Interviewer: How does a binder cover exposed hydrophobic side chains while satisfying the charges beside them? That is the problem at this site on a bacterial DUF1854 domain-containing protein.

The target sequence is: MSTARGYSYQDFLLDPAQMSFSRSERGSLILTLDGQDYTDLKVRRAFPLEEAAHYIGVFAANGDEIGLLEDPQQLDANSRQALLDELDKVYFHPVITAFNSLDEEFGVLRGEIETTSGRRQLEIRGYRTNVRMLSQGRAIVEDVDGNRYLIEDWRTLPQQTREILGL

The starting minibinder, of 79 residues, is: MLEKYKNSPQYKELKEQLDFLDKLPPGFFEYRFGVTKEEFKEALIKKLDEFEEETGELAYGYEFYEIEMEVAEEFERRR

The two are predicted to dock like this:
């Protein structure tokens, strides 16, 4: 049982009907909630891998909690898009679905990959530190520009690809 | 904690990830998982420590979220 003194989880939920998201002229995210504007927001997914679609924490620029949005799909379409675009800047790693090419020369890996976010050119320096094994056959790849990609199961990759990646 | 990570960007990221869980509303963990925030964090920290001991690396960034997912799934199955 909760030990909160008279508070319940429901008291902290934001009402999507009373809120809208927009962009400032500088591109920062603005929340309008109950007629009040909050500028330079921070928004974060509570569980980016387990429950990515729900539970968005919304914080003022100073870090104070504004509230929790359970379901972005309940926002009007423009607000939803602005929020989801902001979250994508922070969290998402495209999933590699295929290596169209991959070569190594002088410790640099170069190739073309297909991802859930489209086709990308890949360049990795120092693959020992920028291709990282995770649990359950997953791996993370970080390119020279700092972009991160997920391999869902490196054990299913062709042997030549695994050898080049050091997997 | 490994000495090579002291005052590192990796450690800062891990701290930020943990601090965000503390900022979730009162009652969230009870509502979502049927456990207290403290119970969830205890299970999470245990797995983070085990990862560090087994691998020699901090569980930050993507690995943090994978472990967070494991803890969440374990508690959901027990509801």
């Amino acid at each position: 049982m909760s030990t909160a003194r008279g508070y319940s989880y429901q008291d902290f939920l934001l009402d999507p009907a009373q809120m809208s998201f927009s962009r400032s002229e500088r591109g920062s995210l603005i929340l309008t909630l109950d007629g009040q504007d909050y500028t330079d927001l921070k928004v974060r997914r509570a569980f980016p891998l387990e429950e990515a679609a729900h539970y968005i924490g919304v914080f003022a620029a100073n870090g104070d909690e504004i509230g929790l949005l359970e379901d972005p799909q309940q926002l009007d379409a423009n607000s939803r898009q602005a929020l989801l675009d902001e979250l994508d800047k922070v969290y998402f790693h495209p999933v590699i679905t295929a290596f169209n090419s991959l070569d190594e020369e002088f410790g640099v890996l170069r190739g073309e990959i297909e991802t859930t976010s489209g086709r990308r050119q890949l360049e990795i320096r120092g693959y020992r530190t920028n291709v990282r094994m995770l649990s359950q056959g997953r791996a993370i790849v970080e390119d020279v520009d700092g972009n991160r990609y997920l391999i869902e199961d490196w054990r299913t990759l062709p042997q030549q690809t695994r050898e080049i990646l050091g997997l | 904690m490994l000495e090579k990570y002291k005052n590192s960007p990796q450690y800062k990221e891990l701290k930020e990830q943990l601090d965000f869980l503390d900022k979730l509303p009162p009652g969230f963990f009870e509502y979502r998982f049927g456990v207290t925030k403290e119970e969830f964090k205890e299970a999470l920290i245990k797995k983070l420590d085990e990862f560090e001991e087994e691998t020699g690396e901090l569980a930050y960034g993507y690995e943090f979220y994978e472990i967070e997912m494991e803890v969440a799934e374990e508690f959901e199955r027990r509801r």

Designer: The binder surrounds the target's Ala46 to Glu50 loop, which presents Phe47, Pro48 and Leu49 just beyond a strand bearing Arg44 and Arg45. All structures and binding effects here are computed rather than measured.

Interviewer: What does the binder mutation Phe20Met do?

Designer: It is predicted to boost binding and becomes the current lead. In helix 2, methionine keeps the ring's contacts with target Arg44 and Phe59 but loses Arg45, while binder Met69 reaches target Phe47. These changes don't clearly explain the gain.

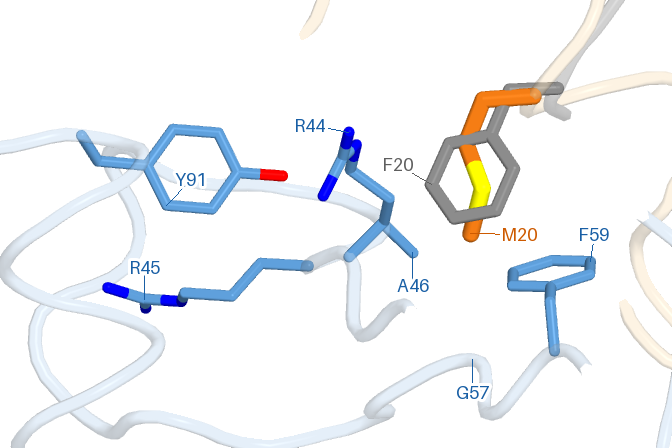
Phe20Met near target Arg44 and Phe59, with the old side chain gray, the new one orange and target residues blue. Dashes in these pictures mark polar contacts in a single prediction; a bond that most other predictions lack is treated as absent in the text.

Interviewer: And adding Tyr60Asn+Glu68Gln?

Designer: The candidate ranks better, so both stay. Loop position 60 gives up target Arg148. In helix 5, Gln68 still lies against target Phe47 and adds a hydrogen bond to the target's Ala46 backbone, as does binder Gln17. An amide can donate hydrogen bonds where a carboxylate cannot, though either mutation could be responsible.

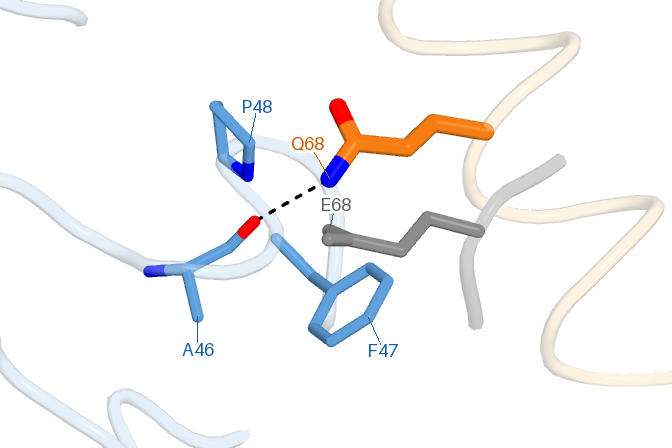
Glu68Gln beside target Ala46, Phe47 and Pro48.

Interviewer: What about Glu66Trp, in helix 5?

Designer: It scores below the current lead and is dropped. Both side chains touch target Leu49, but the binder shifts, and its Arg32 and Ala72 leave target Phe47. The bulky ring may be hard to accommodate in this background.

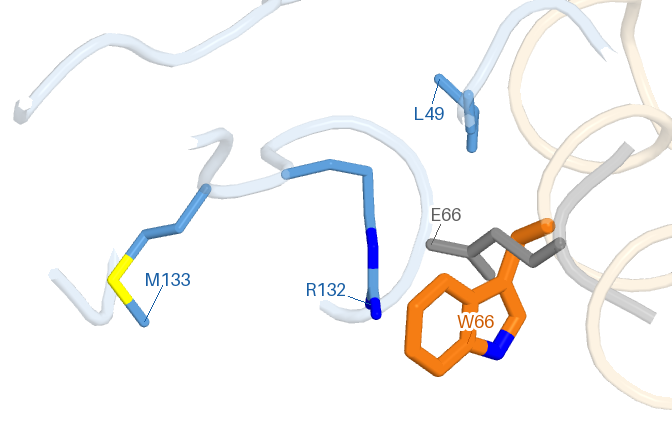
Glu66Trp near target Leu49 and Arg132.

Interviewer: How does Lys23Asn fare, in helix 2?

Designer: The modelled interaction gets much weaker, so lysine stays. Asparagine still meets target Phe59 but loses lysine's hydrogen bond to the target's Gly63 backbone, perhaps for lack of reach. Binder Gln17 also loses its bond to target Ala46.

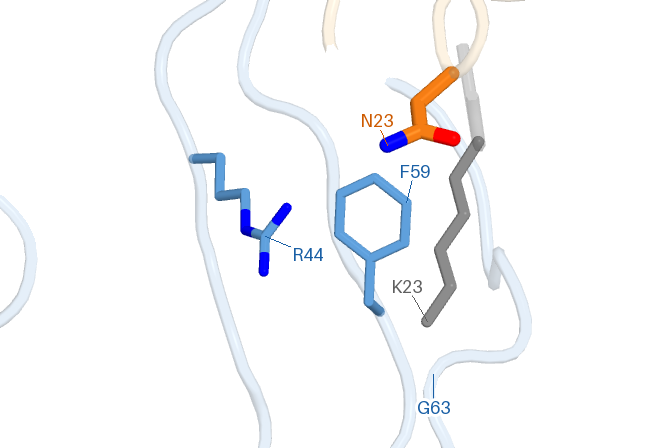
Lys23Asn with target Phe59 and Gly63.

Interviewer: And Tyr31Gly+Phe33Asn, in helix 3?

Designer: That candidate ranks far worse and is discarded, with no reliable placement on the target. The original rings rest on target Tyr9 and Phe47 respectively, so losing aromatic packing is a plausible cause.

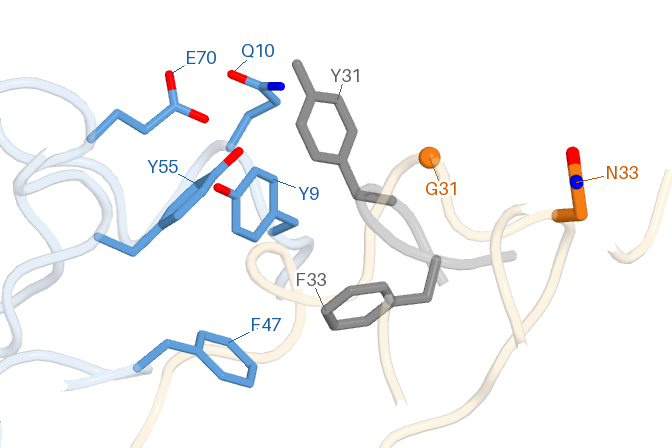
Tyr31Gly+Phe33Asn overlaid on the earlier pose, near target Tyr9 and Phe47.

Interviewer: What happens with Met20Phe+Lys23Asn+Glu66Trp+Met69Phe?

Designer: It scores above the current lead and replaces it. Phe20 covers methionine's patch plus target Arg45 and Leu68. Asn23 leaves target Phe59 and Gly63 and only grazes Glu65. Trp66 adds target Arg132, while Phe69 keeps target Leu49 and Glu50 but loses Phe47. Binder Glu16 and Gln17 gain a salt bridge and a hydrogen bond, respectively, to target Arg44. Lys23Asn and Glu66Trp each rank worse alone, so their effects apparently depend on their surroundings.

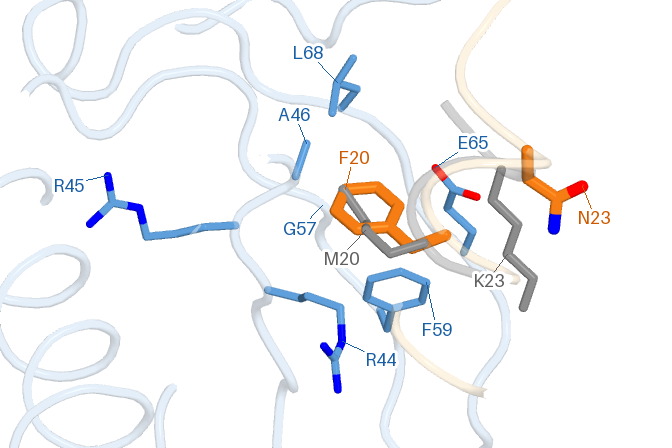
Met20Phe+Lys23Asn near target Arg44, Phe59, Glu65 and Leu68.

Interviewer: From there, Leu21Glu+Tyr62Thr?

Designer: The pair is predicted to diminish binding sharply and is not kept. Leu21 sits against target Phe47, which glutamate hardly reaches, and a charge probably suits that ring poorly. Thr62 trades tyrosine's hydrogen bond to the target's Tyr91 backbone for one to target His93. Binder Gln17 and Gln68 lose their bonds to target Ala46.

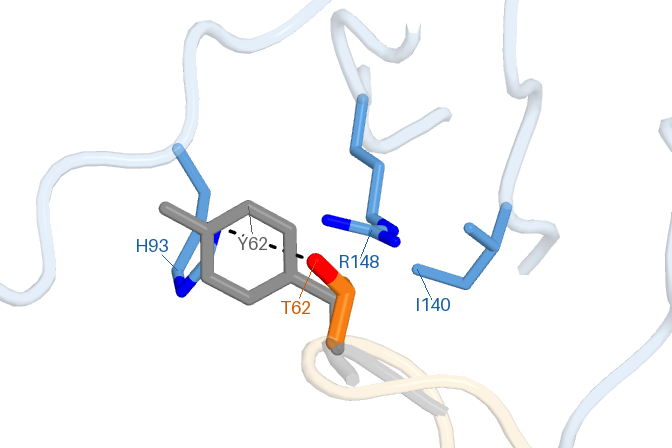
Tyr62Thr near target His93, Ile140 and Arg148, with the old binder overlaid on the new pose.

Interviewer: How about Phe20Met+Gly27Ala+Glu30Asn+Tyr65Arg?

Designer: It ranks far worse, without a dependable pose, and the current lead stands. Binder Gly27 and Glu30 have no steady contacts to lose, whereas Phe20 covers the target's strands and Tyr65 lies on target Pro48, Leu49 and Tyr91. Replacing those rings may be the cost, but no mutation is isolated.

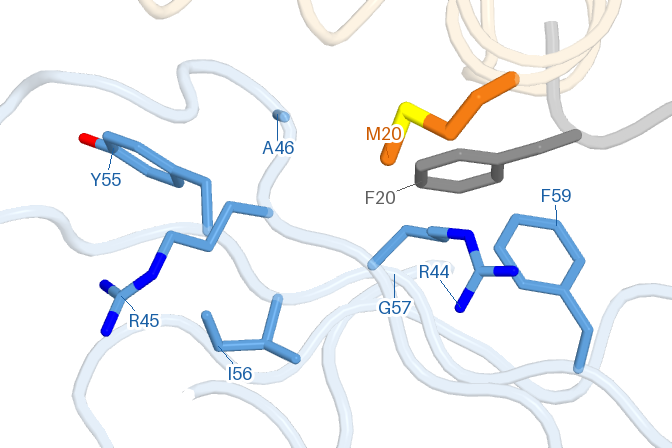
Phe20Met with target Arg44, Ala46 and Phe59.

Interviewer: What does the reversion Asn60Tyr do?

Designer: The modelled interaction gets weaker, so asparagine remains. It only brushes target Glu142, and tyrosine finds no stable partner. Binder Gln17 loses its hydrogen bonds to target Arg44 and Ala46, suggesting an indirect effect.

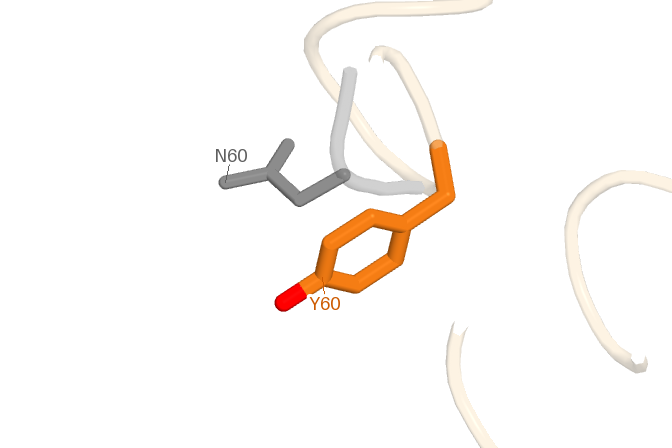
Asn60Tyr, with the old binder overlaid on the new pose.

Interviewer: And Gln10Glu+Gly61Ser?

Designer: Together they are predicted to boost binding, and both carry forward. Before and after, position 10 in helix 2 has no lasting contact, and position 61 in helix 5 just skims target Arg148. Binder Leu21 gains target Ala46 while other packing is lost, so the contacts leave this unexplained.

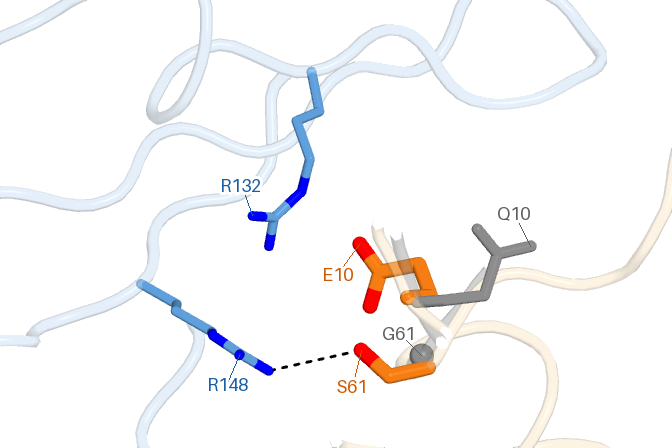
Gln10Glu+Gly61Ser with target Arg132 and Arg148, the old binder overlaid on the new pose.

Interviewer: What about Glu10Ala+Glu57Leu?

Designer: This candidate scores below the current lead and is set aside. Neither position steadily touches the target in either form. Binder Glu16 even gains a salt bridge to target Lys42, so the contacts offer no reason.

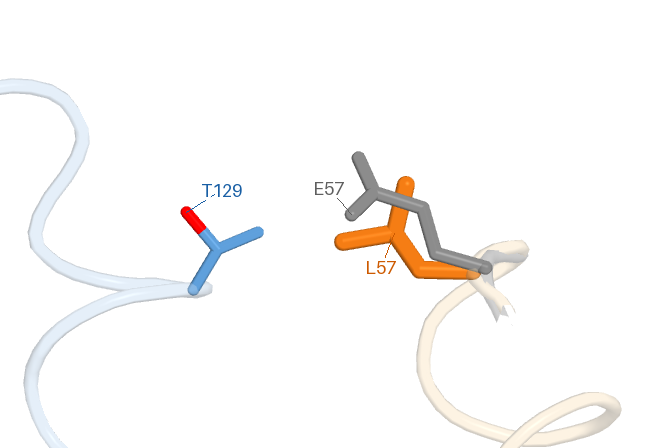
Glu57Leu near target Thr129, with the old binder overlaid on the new pose.

Interviewer: How does Leu21Met+Tyr65Leu compare?

Designer: It ranks far worse, and neither is kept. Met21 loses leucine's contacts with target Ala46 and Phe47. Leu65 retains target Pro48 and Leu49 but not Tyr91, and the binder moves. Both replacements are hydrophobic, so shape seems to matter too.

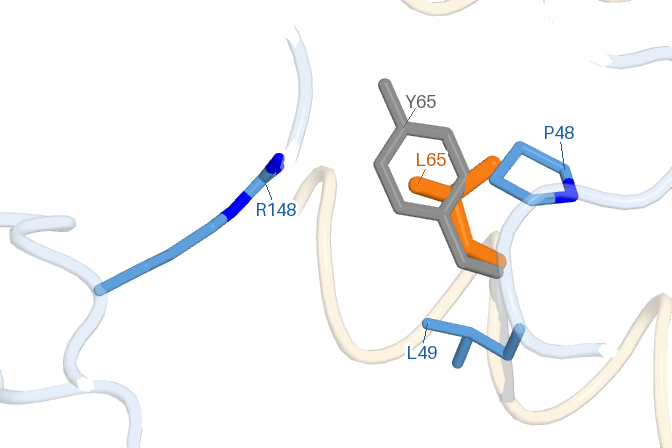
Tyr65Leu near target Pro48 and Leu49, with the old binder overlaid on the new pose.

Interviewer: And Tyr31Arg+Glu57Asn?

Designer: They are predicted to diminish binding and are dropped. Arg31 still meets target Tyr9 but lacks tyrosine's hydrogen bond to target Gln10, while loop position 57 remains without a steady partner. Binder Glu76 also approaches target Glu50, which may add repulsion.

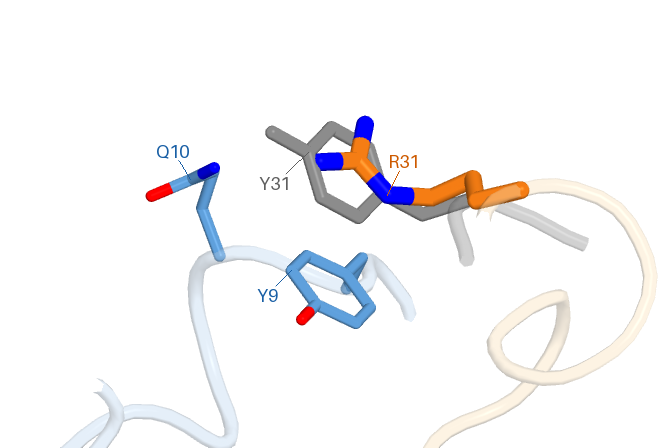
Tyr31Arg beside target Tyr9 and Gln10.

Interviewer: What follows from Glu10Asp+Arg32Tyr?

Designer: The candidate scores far below the current lead, which stays, and its placement is uncertain. Position 10 has no steady contact to lose, but Arg32 forms a salt bridge with target Glu50 and rests on target Tyr55. Tyrosine cannot supply that charge, a possible cause.

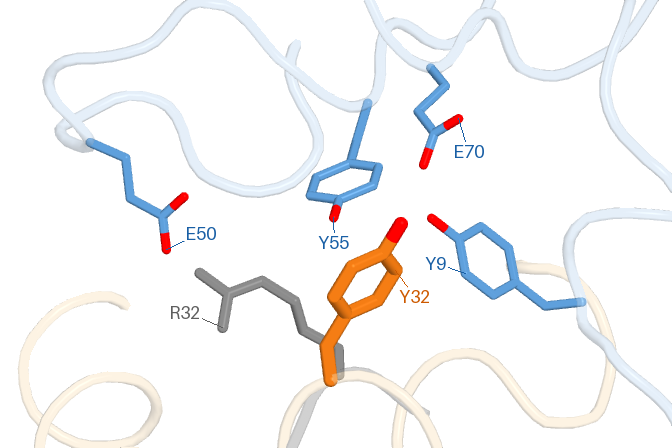
Arg32Tyr overlaid on the earlier pose, near target Glu50 and Tyr55.

Interviewer: And Glu13Lys+Glu63Leu?

Designer: The modelled interaction gets much weaker, with no trustworthy pose, so both glutamates stay. Glu13 forms a salt bridge with target Arg44, which lysine would be expected to repel. Glu63 lies against target Leu134, and its share cannot be separated.

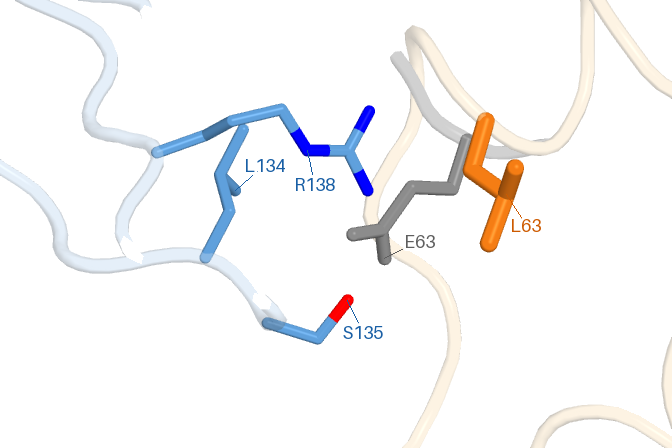
Glu63Leu overlaid on the earlier pose, near target Leu134 and Arg138.

Interviewer: What about Phe20Tyr+Gly27Tyr+Glu63Ser+Phe69Asp?

Designer: It ranks far worse, cannot be placed reliably and is discarded. It adds a hydroxyl to Phe20's well-surrounded ring, adds bulk near target Tyr9 and shortens the side chain at target Leu134. It also puts an acid where Phe69 meets target Leu49 and Glu50. Any of these could contribute.

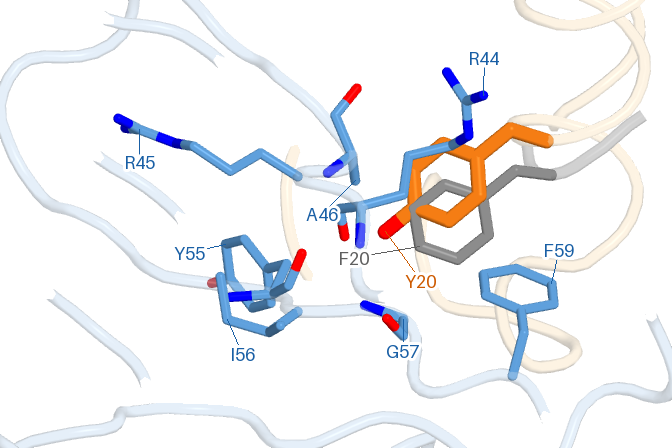
Phe20Tyr overlaid on the earlier pose, near target Ala46, Gly57 and Phe59.

Interviewer: And Gln17Arg, in helix 2?

Designer: It is predicted to diminish binding greatly, so glutamine stays. Gln17 hydrogen bonds to target Arg44 and the backbone of target Arg45 and Ala46. Arginine makes no lasting contact, and binder Glu13 and Glu16 lose their salt bridges to target Arg44. A longer, positive side chain probably fits poorly beside those arginines.

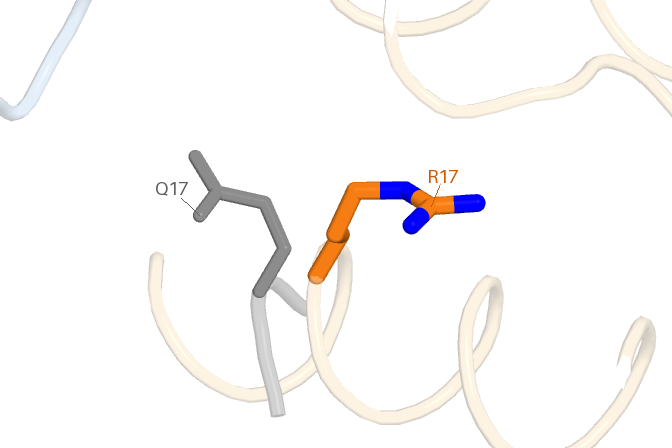
Gln17Arg, with the old binder overlaid on the new pose.

Interviewer: Which design ranks best overall?

Designer: The one carrying Gln10Glu+Lys23Asn+Tyr60Asn+Gly61Ser+Glu66Trp+Glu68Gln+Met69Phe. It ranks far better than the start, and its interface is predicted with confidence.

Its sequence is: MLEKYKNSPEYKELKEQLDFLDNLPPGFFEYRFGVTKEEFKEALIKKLDEFEEETGELANSYEFYWIQFEVAEEFERRR

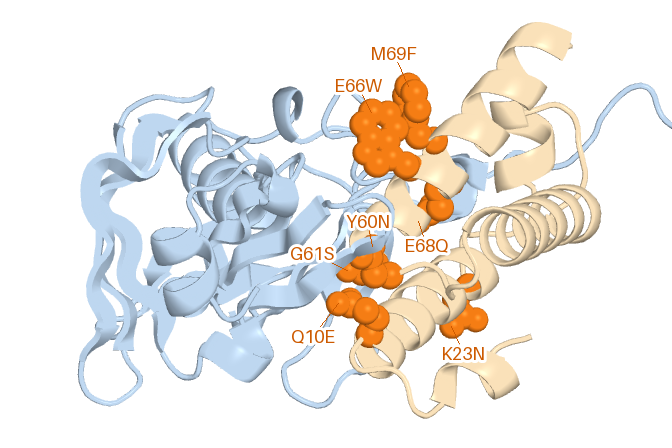
The final complex, with the target pale blue, the binder pale orange and side chains that differ from the start as orange spheres.

Interviewer: So what does this target want from a binder?

Designer: The predictions favor hydrophobic cover with matched polar partners. Binder Phe20 covers the strands around target Phe59, although methionine ranks better in the starting background. Binder Leu21, Phe28, Phe33 and Phe40 surround target Phe47, binder Tyr65, Trp66 and Phe69 cover target Leu49, and binder Tyr31 meets target Tyr9.

For polar contacts, they favor glutamines at binder positions 17 and 68 for the target's Ala46 backbone, acids at 13 and 16 for target Arg44, and arginine at 32 for target Glu50. Single mutations support binder Gln17 and the loop's Asn60, while most other preferences rest on contacts or grouped mutations. The predictions argue against positive charge near target Arg44, acids beside target Phe47 or Glu50, and removing the binder's rings at 31, 33 and 65.